The target is an Arm DNA-binding domain-containing protein from Pseudomonadota, and the binder covers a surface built mostly from its helices, with one strand and two loops at the edges. The binder is a 68-residue helical minibinder. Every structure and every verdict on binding below was computed; nothing was measured.

Target sequence: MLTNLALKALKPEPKPYKKSDGGGLFILVEANGSKLWRFTYRHKGKQKLLSGGRFPQVSLVEARAWREMMKHQLALGLDPSEERRKEAEATSVGEGSSFEDVAREWLEARMLS

Starting binder sequence: SELGELPYALFKAAQRGDKPLAARFRRLRNEAYRSASEASREEAKAQLRFLSKMYPDLAEILMEEEEQ

This is the structural model for those sequences.
Amino acid sequence: MLTNLALKALKPEPKPYKKSDGGGLFILVEANGSKLWRFTYRHKGKQKLLSGGRFPQVSLVEARAWREMMKHQLALGLDPSEERRKEAEATSVGEGSSFEDVAREWLEARMLS
Amino acid sequence: SELGELPYALFKAAQRGDKPLAARFRRLRNEAYRSASEASREEAKAQLRFLSKMYPDLAEILMEEEEQ
């Protein structure tokens, strides 16, 4: 498990290297000194990777929250990489069971009280 | 977390430009904050902070906590 102190102390090396925080979250330290959040997961037999911004702009707490959001999407049967691509397109003709549809239904059920 | 999908639902409504729906989710999130544990509130806030940094034009909509 990473700490803020450990993250700040990471130094660049001639080759990029990784330090894990568990659950698929890790920090990638590039040779130029950039510290990049990454989330890795498997979906339908394929290994996939997502970018989560830079430390310290994205804090350890925020990166961990991002991991939990991604794990939740996976639990709903969604592919986080595909969802991000849909979001980047800005115009979607989405159909079927999307995270939006599930979230709307959940919220509407609670509003019946 | 006790807030479930509320942070992400708010984000999706905001991203879509559906202002009435985003306002509804924000009110429900604020209500849920009052009954949720501190840990659940902190997690939801961290989620919203992450999304606000990835989508800066949505930051005000996502982070506003009081509308009373």
């Amino acid at each position: 498990m990473l700490t803020n102190l450990a993250l700040k102390a990471l130094k660049p090396e001639p080759k990029p290297y990784k330090k894990s925080d568990g659950g698929g979250l890790f920090i990638l330290v590039e040779a130029n000194g950039s510290k990049l959040w990454r989330f890795t997961y498997r979906h339908k037999g394929k290994q996939k990777l997502l970018s989560g911004g830079r430390f310290p702009q994205v804090s350890l707490v925020e990166a961990r929250a991002w991991r939990e959001m991604m794990k939740h999407q996976l639990a709903l049967g969604l592919d986080p990489s595909e969802e991000r691509r849909k979001e980047a397109e800005a115009t979607s003709v989405g159909e079927g069971s999307s995270f939006e549809d599930v979230a709307r239904e959940w919220l509407e059920a609670r509003m019946l009280s | 977390s006790e807030l479930g999908e509320l942070p992400y639902a708010l984000f999706k409504a905001a991203q879509r430009g559906d202002k009435p729906l985003a306002a509804r989710f924000r009110r429900l999130r604020n209500e849920a904050y009052r009954s949720a544990s501190e840990a659940s509130r902190e997690e939801a806030k961290a989620q919203l902070r992450f999304l606000s940094k990835m989508y800066p034009d949505l930051a005000e909509i996502l982070m506003e906590e009081e509308e009373q």

The target's surface mixes greasy and charged patches. V61, A65, W66 and M69 offer hydrophobic contact beside acidic E62 and E68. Farther along, H72 leads to E83 and E87, then to a second greasy area around F99, A103, W106 and L107. In the starting model, binder helix 1 lies near H72, E87 and W106, helix 2 reaches L107, and helix 3 covers the patch from G52 to M69.

Each step below was made on the running best, the strongest design so far by prediction.

### Step 1: R49Y

This substitution replaced a positively charged residue in the middle of binder helix 3 with an aromatic one. It was predicted to bind far worse, so the starting design remained the running best. R49 had packed against the target's E62 and formed a salt bridge with it. Tyrosine carries no positive charge to offer that acid, a likely reason for the drop, though the new pose was too uncertain to read contacts from.

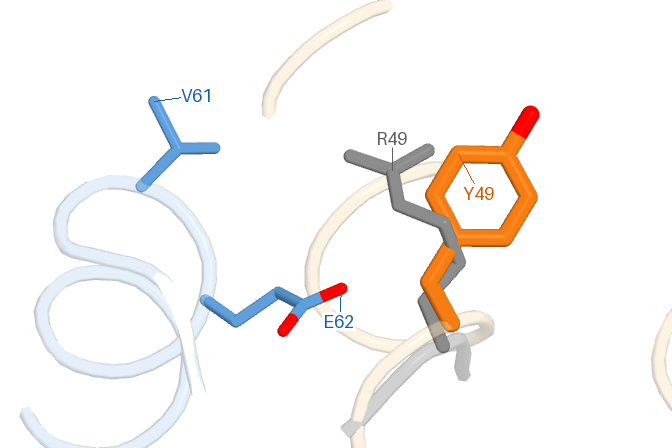
R49Y, with the old binder side chain in gray, the new one in orange and target residues V61 and E62 in blue. Only one of the repeated predictions is pictured each time, with dashes for its possible hydrogen bonds; only those that persist from model to model count as bonds in the text.

### Step 2: F11M

In helix 1, a flexible methionine took the place of an aromatic ring. The calculation strongly disfavored the change, and the running best stood. F11 had packed against the target's E87. Methionine is also hydrophobic, so the loss of the flat, rigid ring may matter, but one contact hardly accounts for so large a drop, and the model gave no reliable view of M11.

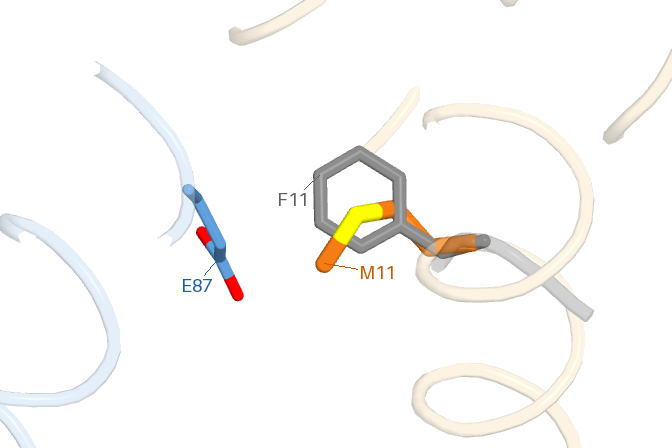
F11M beside target residue E87.

### Step 3: E43K

Near the start of helix 3, this substitution reversed a charge. Predicted affinity was lower, and the design was not carried forward. E43 had made only slight contact with the target's A65 and E68; K43 kept a slight contact with A65 alone. A lysine might have been expected to suit acidic E68, so the contacts don't explain the result.

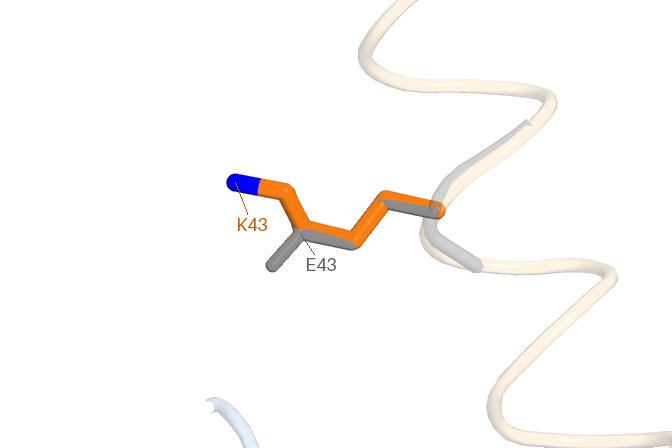
E43K, with the old binder laid onto the new pose and no target residue close enough to be drawn.

### Step 4: R16S + Q47M

Two substitutions arrived together, one at the end of helix 1 and one in helix 3. The pair was predicted to bind far worse, leaving the running best unchanged. R16 had sat near the target's R104, a like-charge pairing that serine would remove, while Q47 had packed on A65 and M69. Neither new side chain was placed with confidence, and the pair can't be split to show which one did the harm.

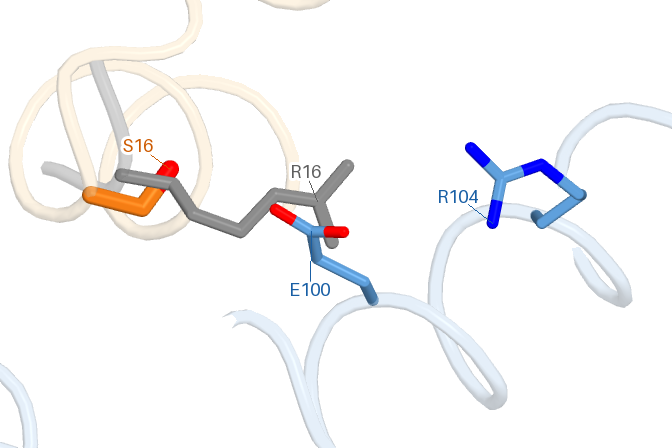
R16S, from the R16S + Q47M pair, near target residues E100 and R104.

### Step 5: E5A + Q47L

This pair trimmed a charged side chain in helix 1 to a small one and turned a polar residue in helix 3 greasy. It outperformed the running best in silico and replaced it. E5 had packed on the target's H72, which A5 only grazed. L47 kept Q47's contacts with A65 and M69, where a hydrophobic side chain should be at home. Nearby, Y8 gained packing on M69 while F50 lost it. Since the substitutions came together, neither can claim the gain.

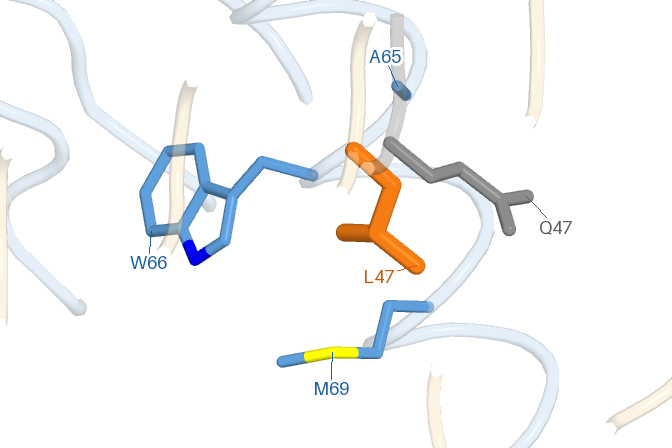
Q47L, from the E5A + Q47L pair, with target residues A65, W66 and M69.

### Step 6: E43L

Position 43 came up again, this time with a hydrophobic side chain in place of the acid. The result was predicted to be far worse, and the design from step 5 stayed the running best. E43 had made only a light contact with the target's A65. Leucine might have been expected to suit that alanine, yet no trustworthy placement emerged, so the cause remains open.

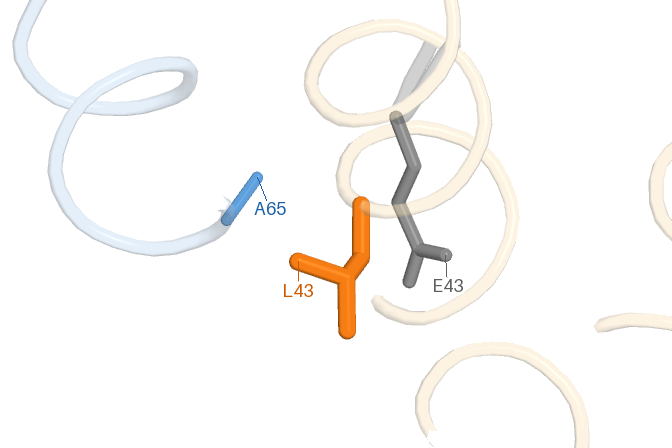
E43L near target residue A65.

### Step 7: R49H

Histidine replaced R49, the helix 3 residue bound to the target's E62 by packing and a salt bridge. Predicted affinity fell sharply, and the running best held. Histidine is shorter than arginine and often uncharged, so it probably answers E62 less well, in line with the result for tyrosine here. Its own contacts could not be read reliably.

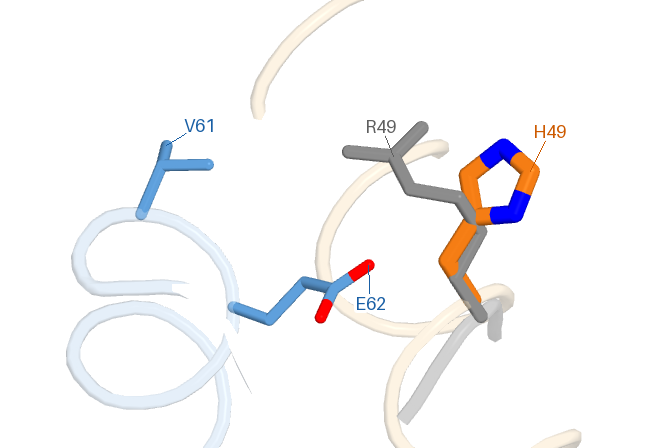
R49H with target residues V61 and E62.

### Step 8: A5N

The small alanine in helix 1 became a larger, polar asparagine. This underperformed the running best in silico and was dropped. On paper the interface improved: A5 had only grazed the target's H72, whereas N5 packed on it and formed a hydrogen bond. The contacts therefore don't explain the loss; the extra bulk or polarity may carry a cost they don't show.

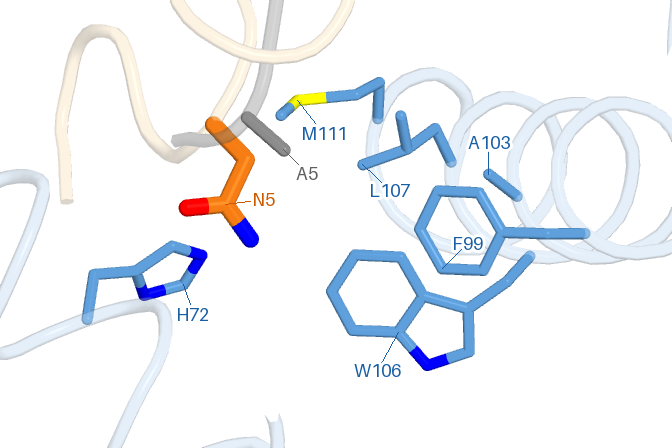
A5N among target residues H72, F99, A103, W106, L107 and M111.

### Step 9: G4I

At the start of helix 1, glycine gave way to a bulky hydrophobic residue. The calculation favored it by a wide margin, and it became the new running best. G4 had no steady contact with the target, while I4 packed on E68 and H72. Filling empty space with a greasy side chain is a plausible reason. Around it, Y8 gained packing on H72 and K12 a salt bridge with E83, although E43 now sat close to like-charged E68.

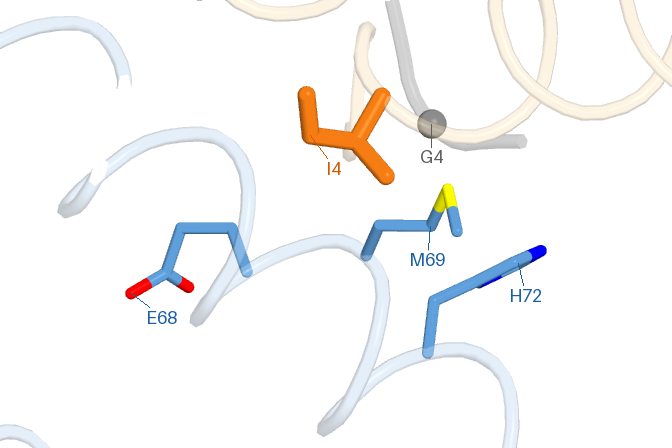
G4I, with the old binder laid onto the new pose and target residues E68, M69 and H72.

### Step 10: D57Q

This substitution removed a negative charge from helix 4. The prediction barely moved, and the running best was kept. Neither D57 nor Q57 touched the target steadily, which fits a neutral result. K12 lost its salt bridge with the target's E83, apparently at little cost.

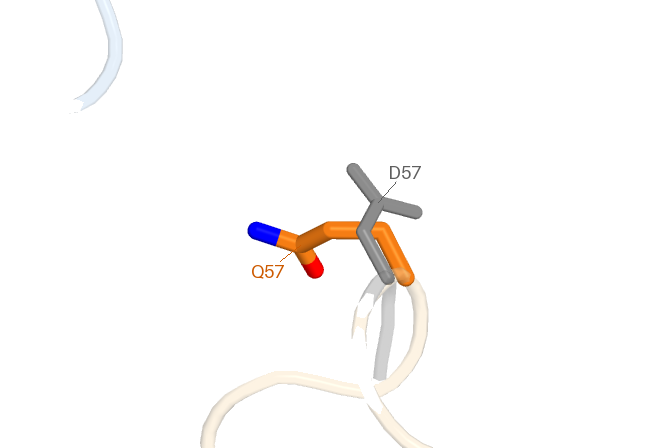
D57Q, with no target residue close enough to be drawn.

### Step 11: L21D + K53L

One substitution put a charge in place of a greasy residue in helix 2; the other did the reverse in helix 3. Together they were predicted to bind far worse, and the running best survived. L21 had no steady contact with the target. K53 had a salt bridge with E62 and a hydrogen bond to the backbone of Q57, neither of which leucine's side chain can make. That loss may have contributed, but L21D could also be to blame, and the new pose was unclear.

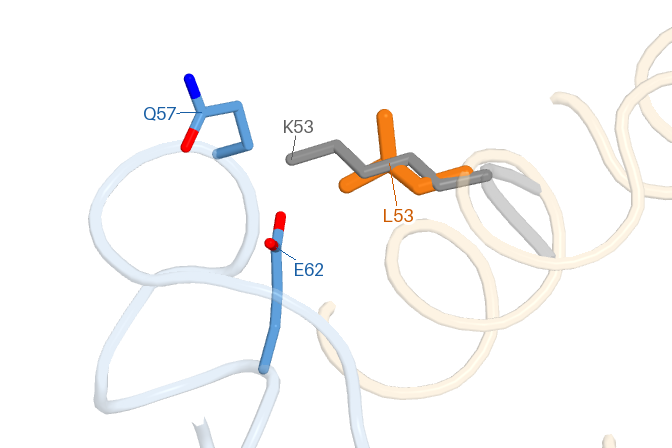
K53L, from the L21D + K53L pair, with target residues Q57 and E62.

### Step 12: A9H

In helix 1, a small residue without steady target contact became a histidine. The design was predicted to bind about as well as the running best, which it did not replace. H9 packed on the target's A103 and W106, and A5 picked up H72 and W106. Against that, I4 lost H72, and D18 moved close to like-charged E100. Gains and losses may simply have offset each other.

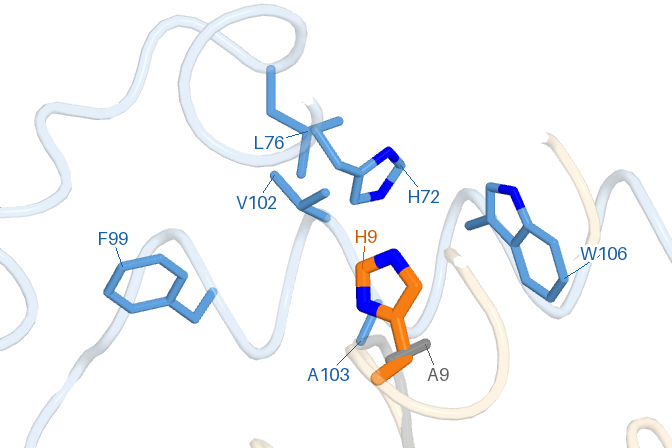
A9H with target residues H72, L76, F99, V102, A103 and W106.

### Step 13: P7N

Here a proline in helix 1 was exchanged for asparagine. Predicted affinity was higher, and this became the running best. Neither residue held a steady contact with the target. Elsewhere, A5 gained packing on H72, while I4 lost H72 and E43 lost its packing on E68. Such a mixed exchange doesn't account for the improvement.

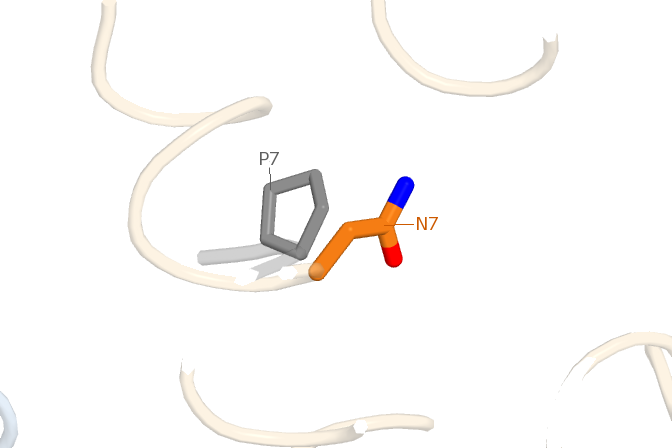
P7N, with no target residue close enough to be drawn.

### Step 14: E43M

Methionine was the third replacement at position 43. It came out level with the running best in the calculation and was not carried forward. E43 had packed on the target's A65 while sitting near like-charged E68. M43 removed that clash of charges and packed on R64 and A65, but the whole pose shifted and A5 lost H72, which may have cancelled the benefit.

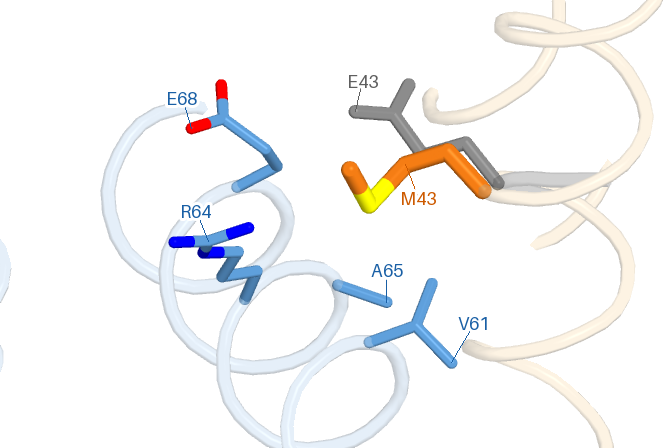
E43M with target residues V61, R64, A65 and E68.

### Step 15: F50I

This helix 3 substitution swapped an aromatic ring for a branched, greasy side chain. Predicted binding was essentially unchanged, so the running best stayed. F50 had packed on the target's G52, V58 and W66; I50 kept V58 and W66 and added E62. The binder's M54 took up contact with G52 and W66, which probably helped make up for the missing ring.

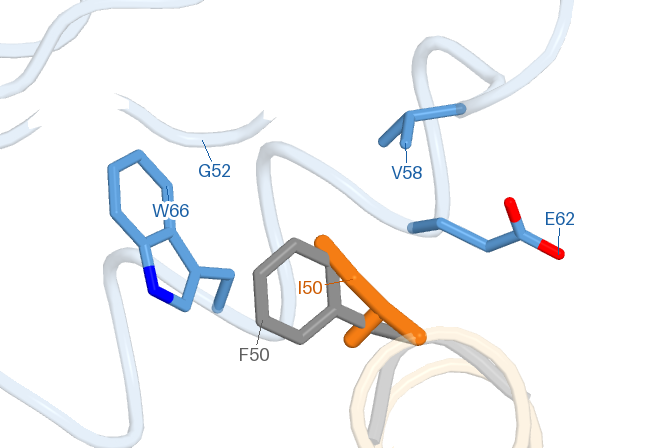
F50I with target residues G52, V58, E62 and W66.

### Step 16: R49K

Lysine was tried where tyrosine and histidine had been before. It performed on a par with the running best in silico and was set aside. R49's salt bridge with the target's E62 no longer appeared, but K49 still packed on that residue. Keeping a long, positively charged side chain beside an acid is the likely reason this version was tolerated.

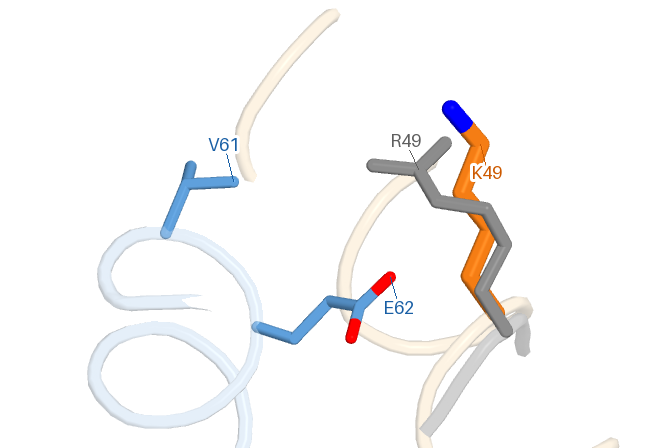
R49K with target residues V61 and E62.

### Step 17: R16A

At the end of helix 1, a long charged residue was cut back to alanine. The calculation saw no real difference, and the running best was retained. R16 had packed on the target's F99, and A16 still did. Arginine's extra length and charge seem to add little here.

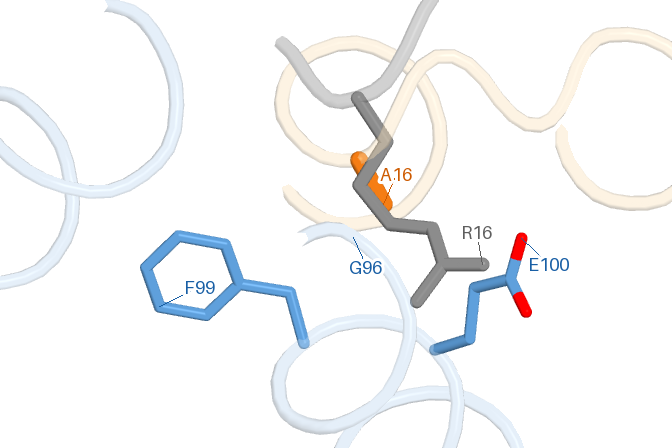
R16A with target residues G96, F99 and E100.

### Step 18: A5V

Valine added a little greasy bulk at position 5. It was predicted to bind worse, and the running best was not replaced. A5 had packed on the target's H72; V5 turned up against W106 instead. Y8 also lost H72, though it gained a hydrogen bond to E87. Even modest extra size may disturb the fit around H72.

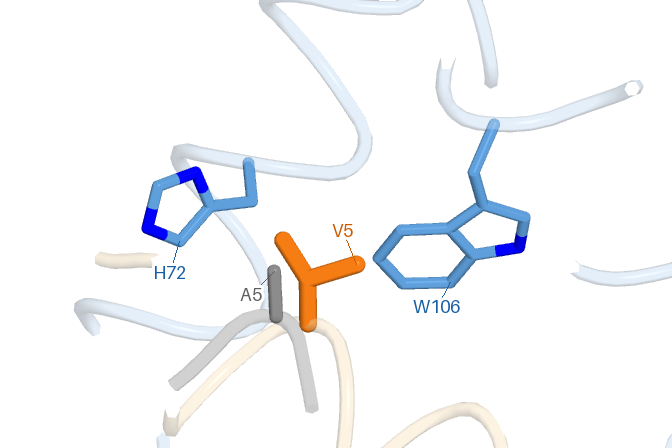
A5V with target residues H72 and W106.

### The overall best

The best design by prediction was the one from step 13, carrying G4I, E5A, P7N and Q47L. It was ranked far above the start, with a confidently modelled interface.

Final binder sequence: SELIALNYALFKAAQRGDKPLAARFRRLRNEAYRSASEASREEAKALLRFLSKMYPDLAEILMEEEEQ

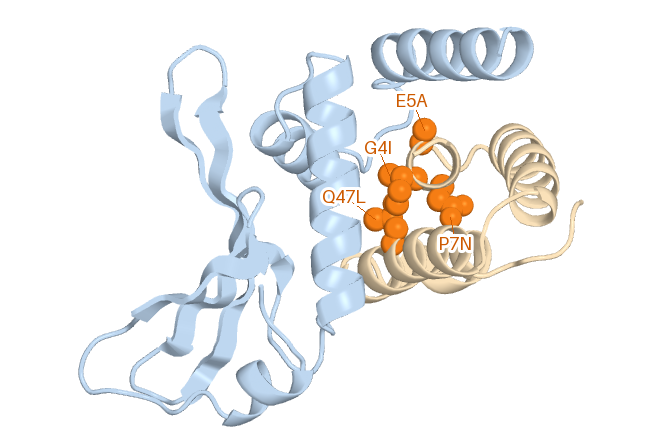
The whole final complex, with the target in pale blue, the binder in pale orange and the side chains that differ from the start as orange spheres.

### What this target wants from a binder

The predictions favor two cooperating helices. On helix 1, they favor a bulky hydrophobic residue at position 4, against E68, and a small one at position 5, beside H72: asparagine and valine both did worse than alanine there. Phenylalanine at 11, packed on E87, was preferred to methionine. In the final model K12 pairs with E87 and Y8 packs on M69, H72 and Q73, but neither was varied.

On helix 3, position 49 calls for a long, positively charged side chain facing E62; arginine and lysine scored alike, while tyrosine and histidine fell far behind. Position 50 needs greasy bulk over V58 and W66, but not necessarily an aromatic ring. Leucine at 47 suits A65 and M69, though it was only tested alongside E5A. K53 pairs with E62 and is probably worth keeping, though its only replacement came with L21D.

Position 43 calls for caution: lysine and leucine did worse in earlier backgrounds, while methionine was tolerated later. Positions 16 and 57 look more forgiving, since R16A and D57Q changed little. Above all, the predictions advise against giving up the positive charge facing E62, and against counting contacts alone: A5N gained them and still fell behind.